User: A binder has to cover a protein's greasy patches without stranding nearby charges away from water. How does that problem look on small ribosomal subunit protein bS6 from Erythrobacteraceae?

The target sequence is: MALYEHVFLARQDLSQAQVDALAAAATEIVEANAGKVTKTETWGLKSLAYKIDRNRKAHFVMLNIEGPGSLVAELERQNRINEDIIRWLTIAVDEEEEGPSVMMRKNDRDRKRRSDREERN

The starting minibinder is: GEEMTLEELRENVIKAFEDLRDFARRNGASPETRSELRVYAIYFLSAAEDYLRAQGKLDPEIRAMLKEEAEKIFHRLVAQIIREALRRR

Modelled complex:
Amino acid sequence: MALYEHVFLARQDLSQAQVDALAAAATEIVEANAGKVTKTETWGLKSLAYKIDRNRKAHFVMLNIEGPGSLVAELERQNRINEDIIRWLTIAVDEEEEGPSVMMRKNDRDRKRRSDREERN
Amino acid sequence: GEEMTLEELRENVIKAFEDLRDFARRNGASPETRSELRVYAIYFLSAAEDYLRAQGKLDPEIRAMLKEEAEKIFHRLVAQIIREALRRR
């Protein structure tokens, strides 16, 4: 049993509902392979530093996972055959980050600023 | 189509590495910065794969080694940042 941070990038033309379905499907794979998803974050549609597989943007999703190493192998195998997922990286970690990542805190700040402007309108 | 030259791909590798290095040096190695550091690691891995693929040097074994090295680089940078932060005291 180990802890992992798994980030995957989904192609830019997906809706938020489709991205959420990808996160749910990844969670089902984790749970089917003796694991547990302890945190799910959708970082949103972000510009890429360079074009990847004809995408200039991608939807970023992060999962904190607890489970055996064989779980990660299966999750990455499924990603490799999923046409909606363009890149991923899984890193073993010693401890889970408590609370939302900085990527979520940046998103919350940006949403608040946008909401404040709309209220003044 | 619009294919990148080997020089452009090489420049992407260098830029991705420099961005990863510079972010790690400025922001430390806390759990809070790991998610952003992860994004830079993905960019570096992707750039390296694209560069090797364009040279005909990317096969399943090399891809696996590259992914393993990217993970090792990530953890080494985190350890370096912690050591450097402690020395500055």
């Amino acid at each position: 049993m180990a802890l992992y941070e798994h980030v995957f990038l989904a192609r830019q033309d997906l809706s938020q509902a489709q991205v959420d379905a990808l996160a749910a499907a990844a969670t089902e794979i984790v749970e089917a392979n003796a694991g547990k998803v302890t945190k799910t974050e959708t970082w949103g549609l972000k510009s890429l530093a360079y074009k990847i597989d004809r995408n200039r943007k991608a939807h970023f999703v992060m999962l904190n996972i607890e489970g055996p190493g064989s779980l990660v192998a299966e999750l990455e195998r499924q990603n490799r055959i999923n046409e909606d997922i363009i890149r991923w990286l899984t890193i073993a970690v010693d401890e889970e980050e408590e609370g939302p990542s900085v990527m979520m805190r940046k998103n919350d700040r940006d949403r608040k600023r946008r909401s404040d402007r709309e209220e003044r309108n | 189509g619009e294919e990148m030259t080997l020089e452009e791909l090489r420049e992407n590798v260098i830029k991705a590495f420099e961005d990863l290095r510079d972010f790690a040096r400025r922001n430390g190695a806390s759990p809070e910065t790991r998610s952003e550091l992860r994004v830079y690691a993905i960019y570096f891995l992707s750039a390296a794969e694209d560069y090797l693929r364009a040279q005909g040097k990317l096969d399943p074994e090399i891809r696996a080694m590259l992914k393993e090295e990217a993970e090792k680089i990530f953890h080494r940078l985190v350890a370096q940042i912690i050591r450097e932060a402690l020395r500055r005291r």

Advisor: The site spans strands, loops and helices, mixing hydrophobic side chains with both acidic and basic ones, so shape and charge have to be matched together. Every structure and binding effect discussed here is computed, not measured. The starting design has no reliably predicted pose. It is our first baseline, the design that each candidate is built from and compared with until a better one replaces it.

User: What happens with A47Q/R53Q in the binder's second helix?

Advisor: The modelled interface deteriorates. The mutations enlarge a small side chain and remove a positive charge, but with neither design docking reliably, contacts cannot explain the result.

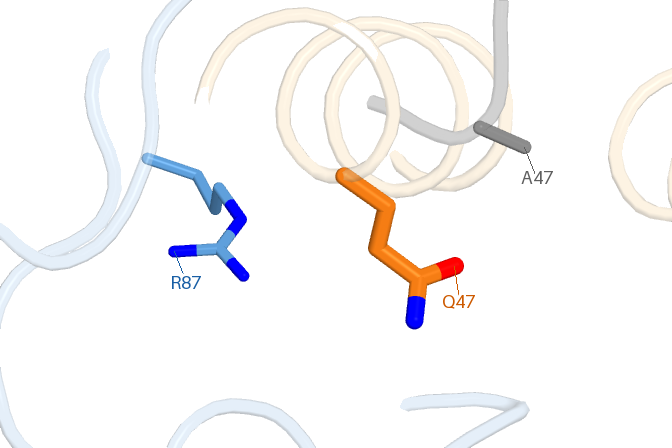
A47Q near target R87, with the old binder overlaid on the new pose; in close-ups, old side chains are gray, new ones orange and target residues blue. Only one of the repeated predictions is pictured each time, with dashes for its possible hydrogen bonds; the description keeps to bonds found in a majority of the models.

User: And E71V/H75I, in the third helix and the loop after it?

Advisor: The modelled interface is essentially unchanged. Two polar side chains become hydrophobic, the placement stays uncertain, and the baseline stands.

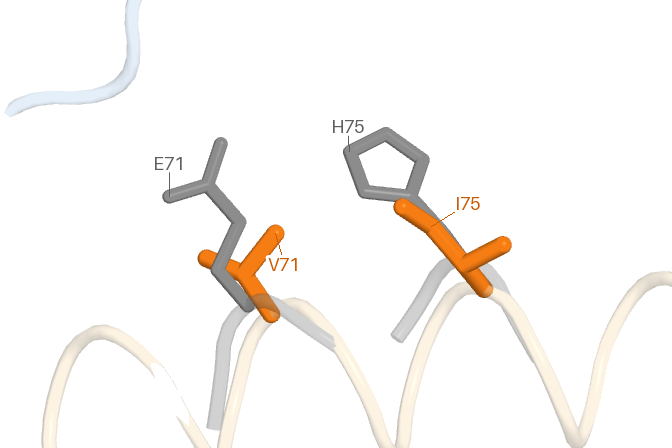
E71V/H75I with the old binder overlaid on the new pose and no target residue close enough to draw.

User: What about S35N/E71R?

Advisor: With this pair the modelled interface deteriorates. The second helix gains an amide and the third has a charge reversed, without producing a dependable pose.

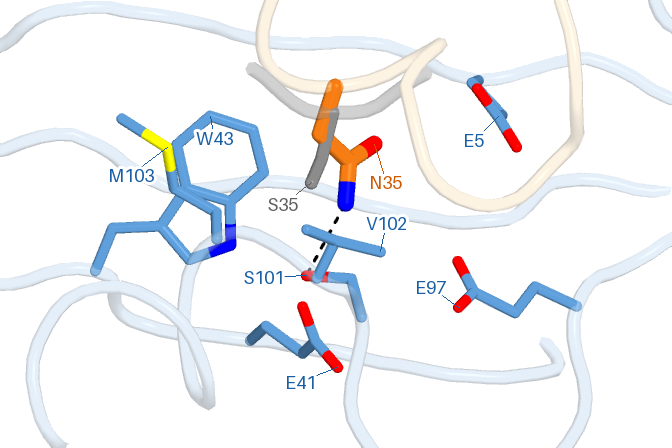
S35N with target E5, W43, V102 and M103.

User: How does R34N/D50E fare?

Advisor: It makes the modelled interface deteriorate. The second helix loses a positive charge and has an acid lengthened, but no trustworthy contacts show which matters.

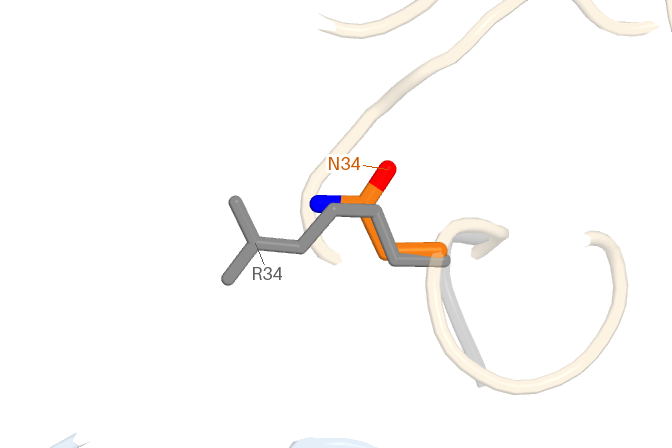
R34N with the old binder overlaid on the new pose and no target residue within drawing range.

User: Suppose that helix takes L45H/S46Q.

Advisor: The modelled interface deteriorates here too. A hydrophobic leucine turns polar and its neighbor grows, while the docking remains unresolved.

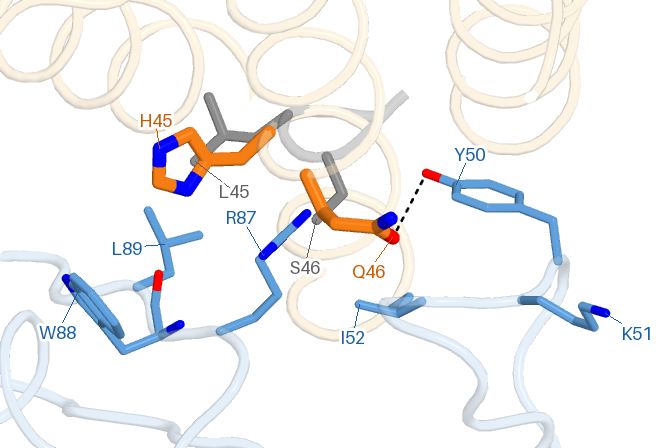
L45H/S46Q with target Y50, R87, W88 and L89.

User: What does R34K/V39S do?

Advisor: The result is a deterioration of the modelled interface. Lysine keeps the charge and serine gives up hydrophobic surface, though without a credible pose neither can be blamed.

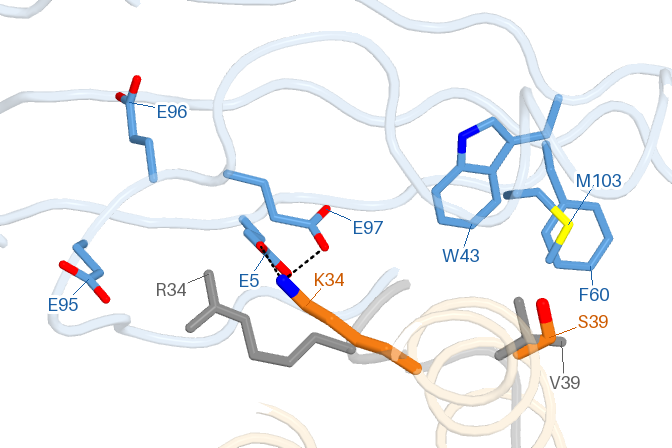
R34K/V39S with target E5, W43, F60 and E95.

User: And two tyrosines, R34Y/S46Y?

Advisor: Again the modelled interface deteriorates. Aromatic rings offer broad surfaces for packing, yet these yield no settled binding mode.

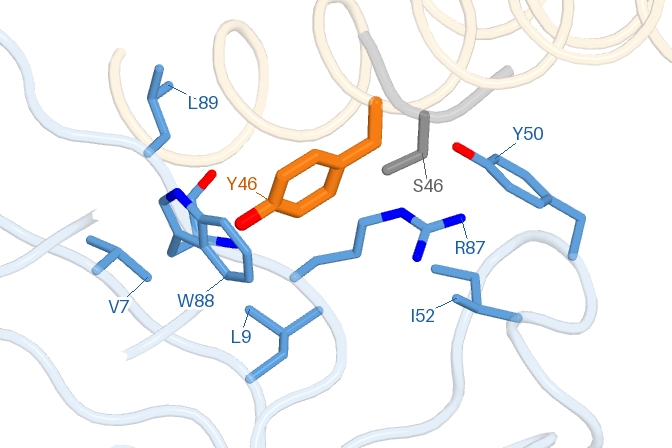
S46Y with target L9, Y50, R87 and W88.

User: What about E36S/Y43V?

Advisor: Shrinking both side chains makes the modelled interface deteriorate. The second helix sheds an acid and a ring, and its position on the target is still uncertain.

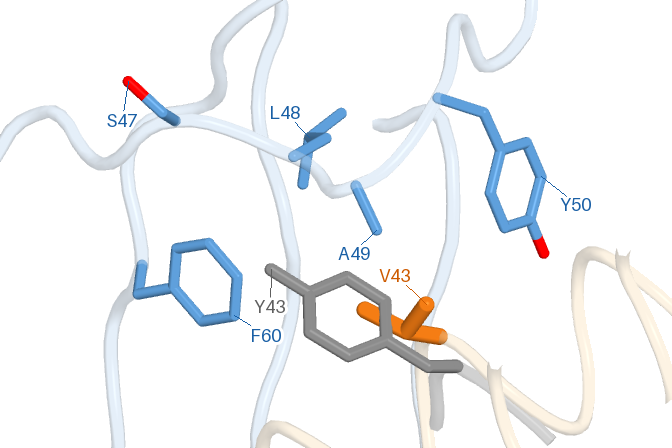
Y43V with target L48, A49, Y50 and F60.

User: What if Y43V comes with A47F?

Advisor: The modelled interface deteriorates when the aromatic bulk moves one helical turn along. Both candidates lacking binder Y43 do worse, which hints that it is useful, but neither isolates it or docks convincingly.

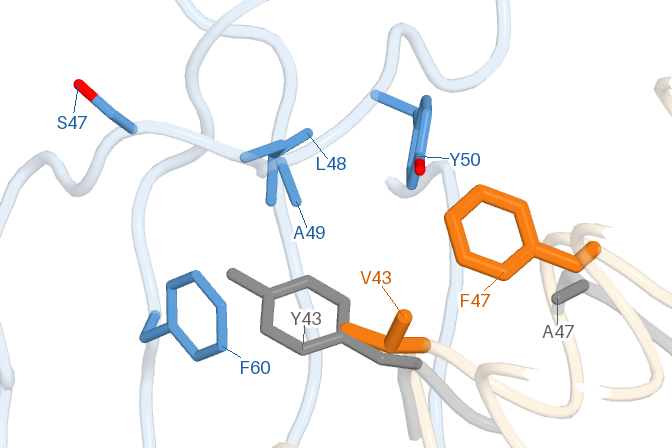
Y43V/A47F with target L48, A49, Y50 and F60.

User: How about E32Q/S46N?

Advisor: These two amides in the second helix leave a modelled interface that deteriorates, with no reliable contacts to say why. The starting design is still the baseline.

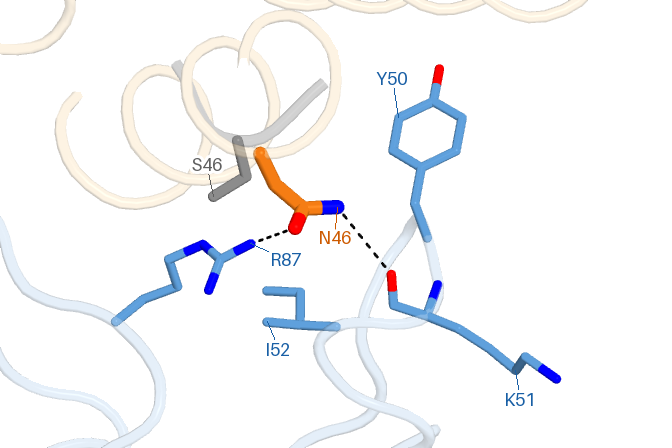
S46N with target Y50, K51, I52 and R87.

User: What comes of A41S/L45V?

Advisor: The modelled interface improves, and a credible pose appears. Binder S41 and V45, a turn apart in the second helix, both just graze L89 on a target strand. Such light contact hardly explains the gain, although a shorter side chain at 45 may let the helix settle against the sheet. This pair enters the baseline.

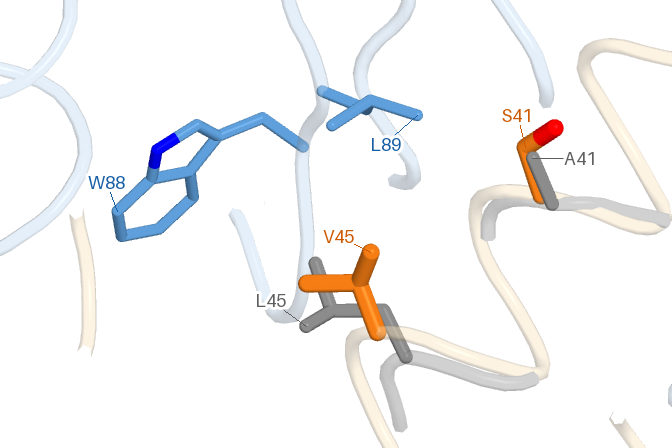
A41S/L45V with target W88 and L89.

User: Building on that, what about R38L/K67V?

Advisor: The modelled interface improves further. In the second helix, R38 lies against target E5 and I91, forming a salt bridge with E5, whereas L38 nestles against target V7 and I91. In the third helix, K67 pairs with target E76, whereas V67 contacts target L89. Two salt bridges are thus traded for hydrophobic packing, which plausibly suits these nonpolar strand residues.

Elsewhere, binder R63 takes over the pairing with target E76, and binder I42 shifts from target L9 toward R87 and W88. Binder S35 loses target M103, and binder Y43 loses a hydrogen bond to the backbone of target S47. Both mutations are carried forward.

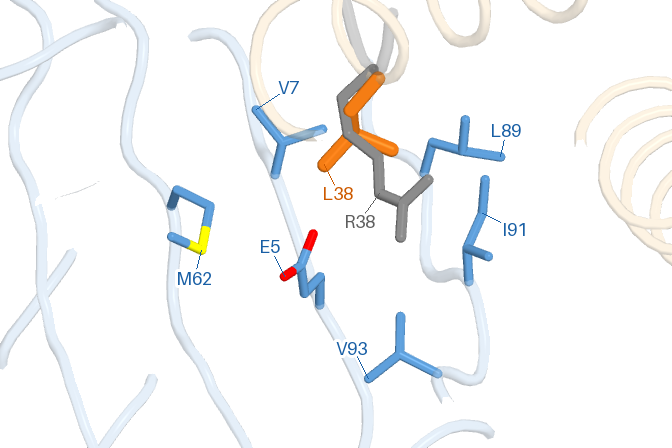
R38L with target E5, V7, L89 and I91.

User: What is the effect of I42L/S46Y?

Advisor: The modelled interface deteriorates. Binder L42 keeps target W88 and L89, but exchanges V7 and R87 for L9. Binder Y46 touches target R87, as the serine does, and adds packing and a backbone hydrogen bond with target W88. Meanwhile, binder R63 loses its salt bridge to target E76 and its packing on W88. The tyrosine may displace the helices, so new contacts need not mean a better fit.

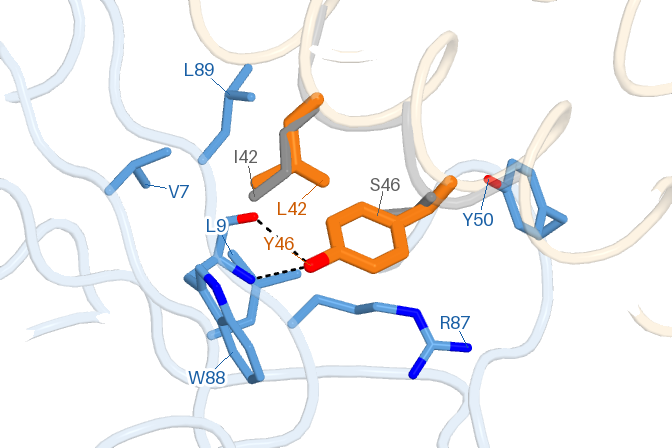
I42L/S46Y with target V7, L9, R87, W88 and L89.

User: And E2A/S46E?

Advisor: A large deterioration of the modelled interface follows, and the pose becomes unreliable. In the baseline, binder loop residue E2 pairs with target R54, and binder S46 sits against target R87. Glutamate might seem a natural partner for that arginine, but it may be too large here. Losing the E2 salt bridge could also be responsible.

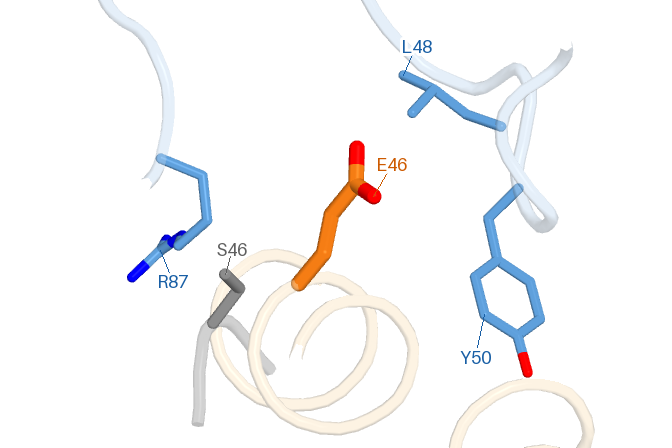
S46E with target L48, Y50 and R87.

User: What happens with D50K/E71I?

Advisor: The modelled interface deteriorates sharply, leaving no dependable pose. Binder D50 forms a salt bridge with target R87, so lysine would put like charges together. Binder E71 rests on target I91 and hydrogen-bonds to the backbone of target A92, a bond that isoleucine's side chain cannot make. Either change could be costly.

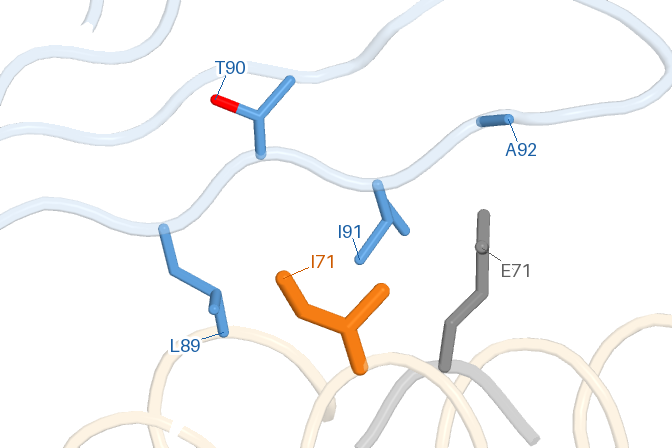
E71I with target L89, T90, I91 and A92.

User: How about R34E/E36D?

Advisor: The modelled interface holds about steady. Binder R34 has a salt bridge to target E5, packing on V93 and a hydrogen bond to the backbone of E95; E34 instead sits near the like charges of target E5 and E97. Binder D36 keeps the salt bridge to target K106 but loses packing on V102 and M103. Binder S35 gains packing and a backbone hydrogen bond with target M103, which may compensate. The baseline stays.

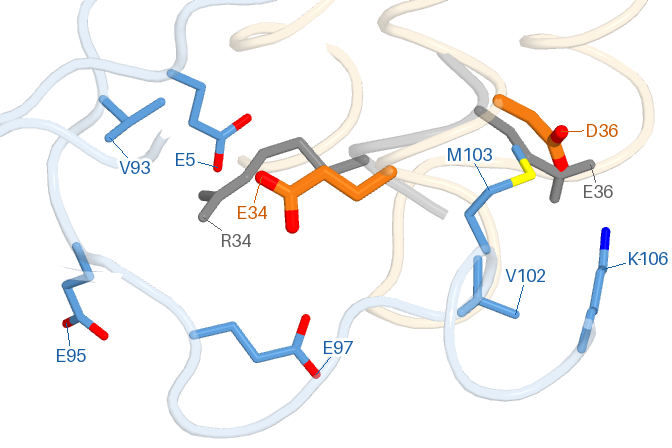
R34E/E36D with target E5, E97, V102, M103 and K106.

User: What does L38Y/R63E give?

Advisor: It gives a modelled interface that deteriorates. Binder Y38 retains target V7 and I91 and adds packing and a hydrogen bond with target E5. Binder E63 pairs with target R80, replacing the arginine's contacts with target E76 and W88.

Binder S46 gains a hydrogen bond to target R87, binder I42 moves from target R87 and W88 to L9, and binder N12 loses target Y50. The ring may be too bulky for this spot, but the charge reversal cannot be ruled out as the cause.

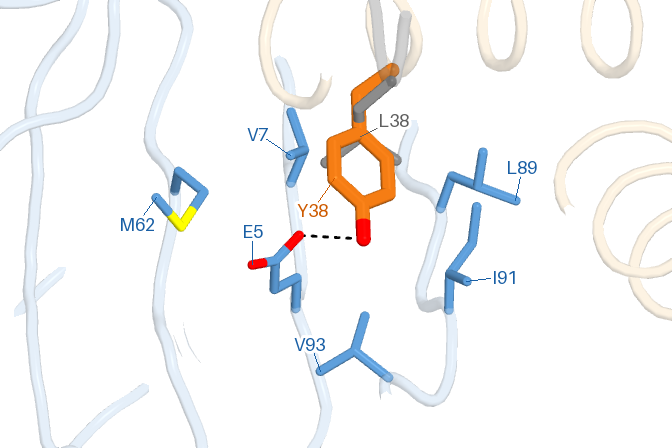
L38Y with target E5, V7, L89 and I91.

User: And I42D/E71Y?

Advisor: The modelled interface deteriorates severely, and the docking is no longer trustworthy. Binder I42 lies among target V7, R87, W88 and L89, a largely hydrophobic setting where burying an aspartate would probably be expensive. The other mutation also removes the glutamate that bonds to the backbone of target A92.

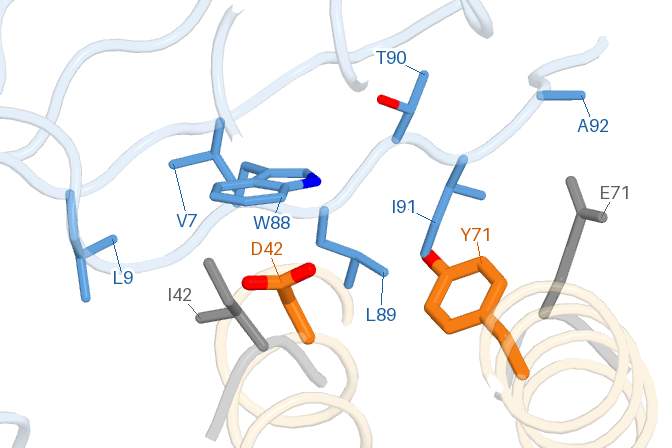
I42D/E71Y overlaid on the baseline pose, with target V7, L9, W88, L89, I91 and A92.

User: What about I42V/H75P?

Advisor: Here the modelled interface improves greatly. Binder V42 fits against target L9 and L89, giving up the isoleucine's contacts with V7, R87 and W88. Binder loop residue H75 only brushes target A92, and P75 makes no persistent contact.

Elsewhere, binder K15 gains target A49, binder Y43 gains target I52, and binder Q80 hydrogen-bonds to the backbone of target A92. Binder R53 no longer crowds the like charge of target R87, while binder R63 loses its bonds to target E76 and W88. The smaller valine may seat the second helix better, and proline may redirect the fourth helix, but their contributions cannot be separated. Both are kept.

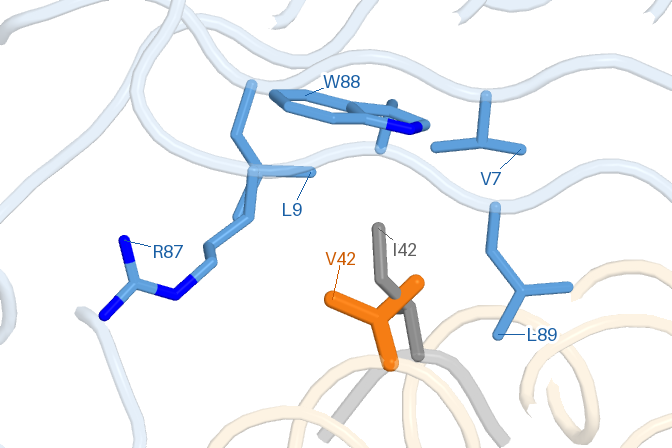
I42V with target V7, L9, R87, W88 and L89.

User: Which design comes out best overall?

Advisor: That one, carrying R38L/A41S/I42V/L45V/K67V/H75P. Its modelled interface is confidently placed and far better than the start's.

Its sequence is: GEEMTLEELRENVIKAFEDLRDFARRNGASPETRSELLVYSVYFVSAAEDYLRAQGKLDPEIRAMLVEEAEKIFPRLVAQIIREALRRR

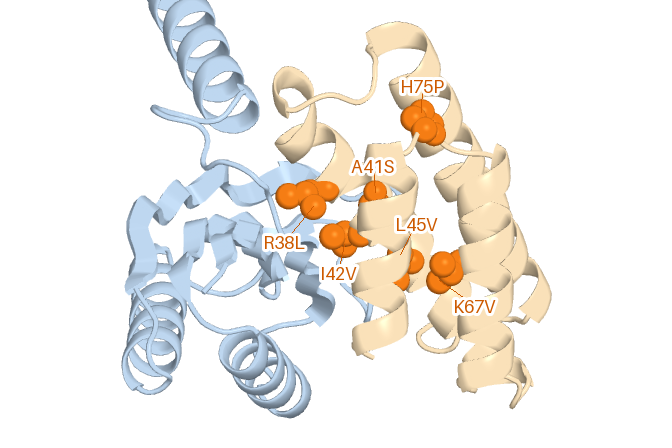
The final complex, with the target pale blue, the binder pale orange and side chains that differ from the start as orange spheres.

User: So what does this target want from a binder?

Advisor: The predictions favor a compact hydrophobic center on the second helix: L38 on target V7 and I91, V39 on target W43 and F60, and V42 on target L9 and L89. Beside it, the aromatic binder Y43 covers target L48, A49, Y50 and I52. Binder A47, N12 and K15 also meet that loop.

The fourth helix adds nonpolar I81 and A85 over target L89, with I81 also reaching I91. Binder Q80, E84, R88 and R89 supply hydrogen bonds to the target backbone at A92, T90 and W88.

Around the rim, complementary charges pair binder D50 with target R87, binder E36 with target K106, and binder R34 with target E5, though that last pairing appears dispensable when E36D accompanies its loss.

The predictions disfavor a charge at binder position 42, a positive residue at 50, a large ring at 38 and anything bigger than serine at 46. Every mutation comes with a partner, so these preferences remain inferences.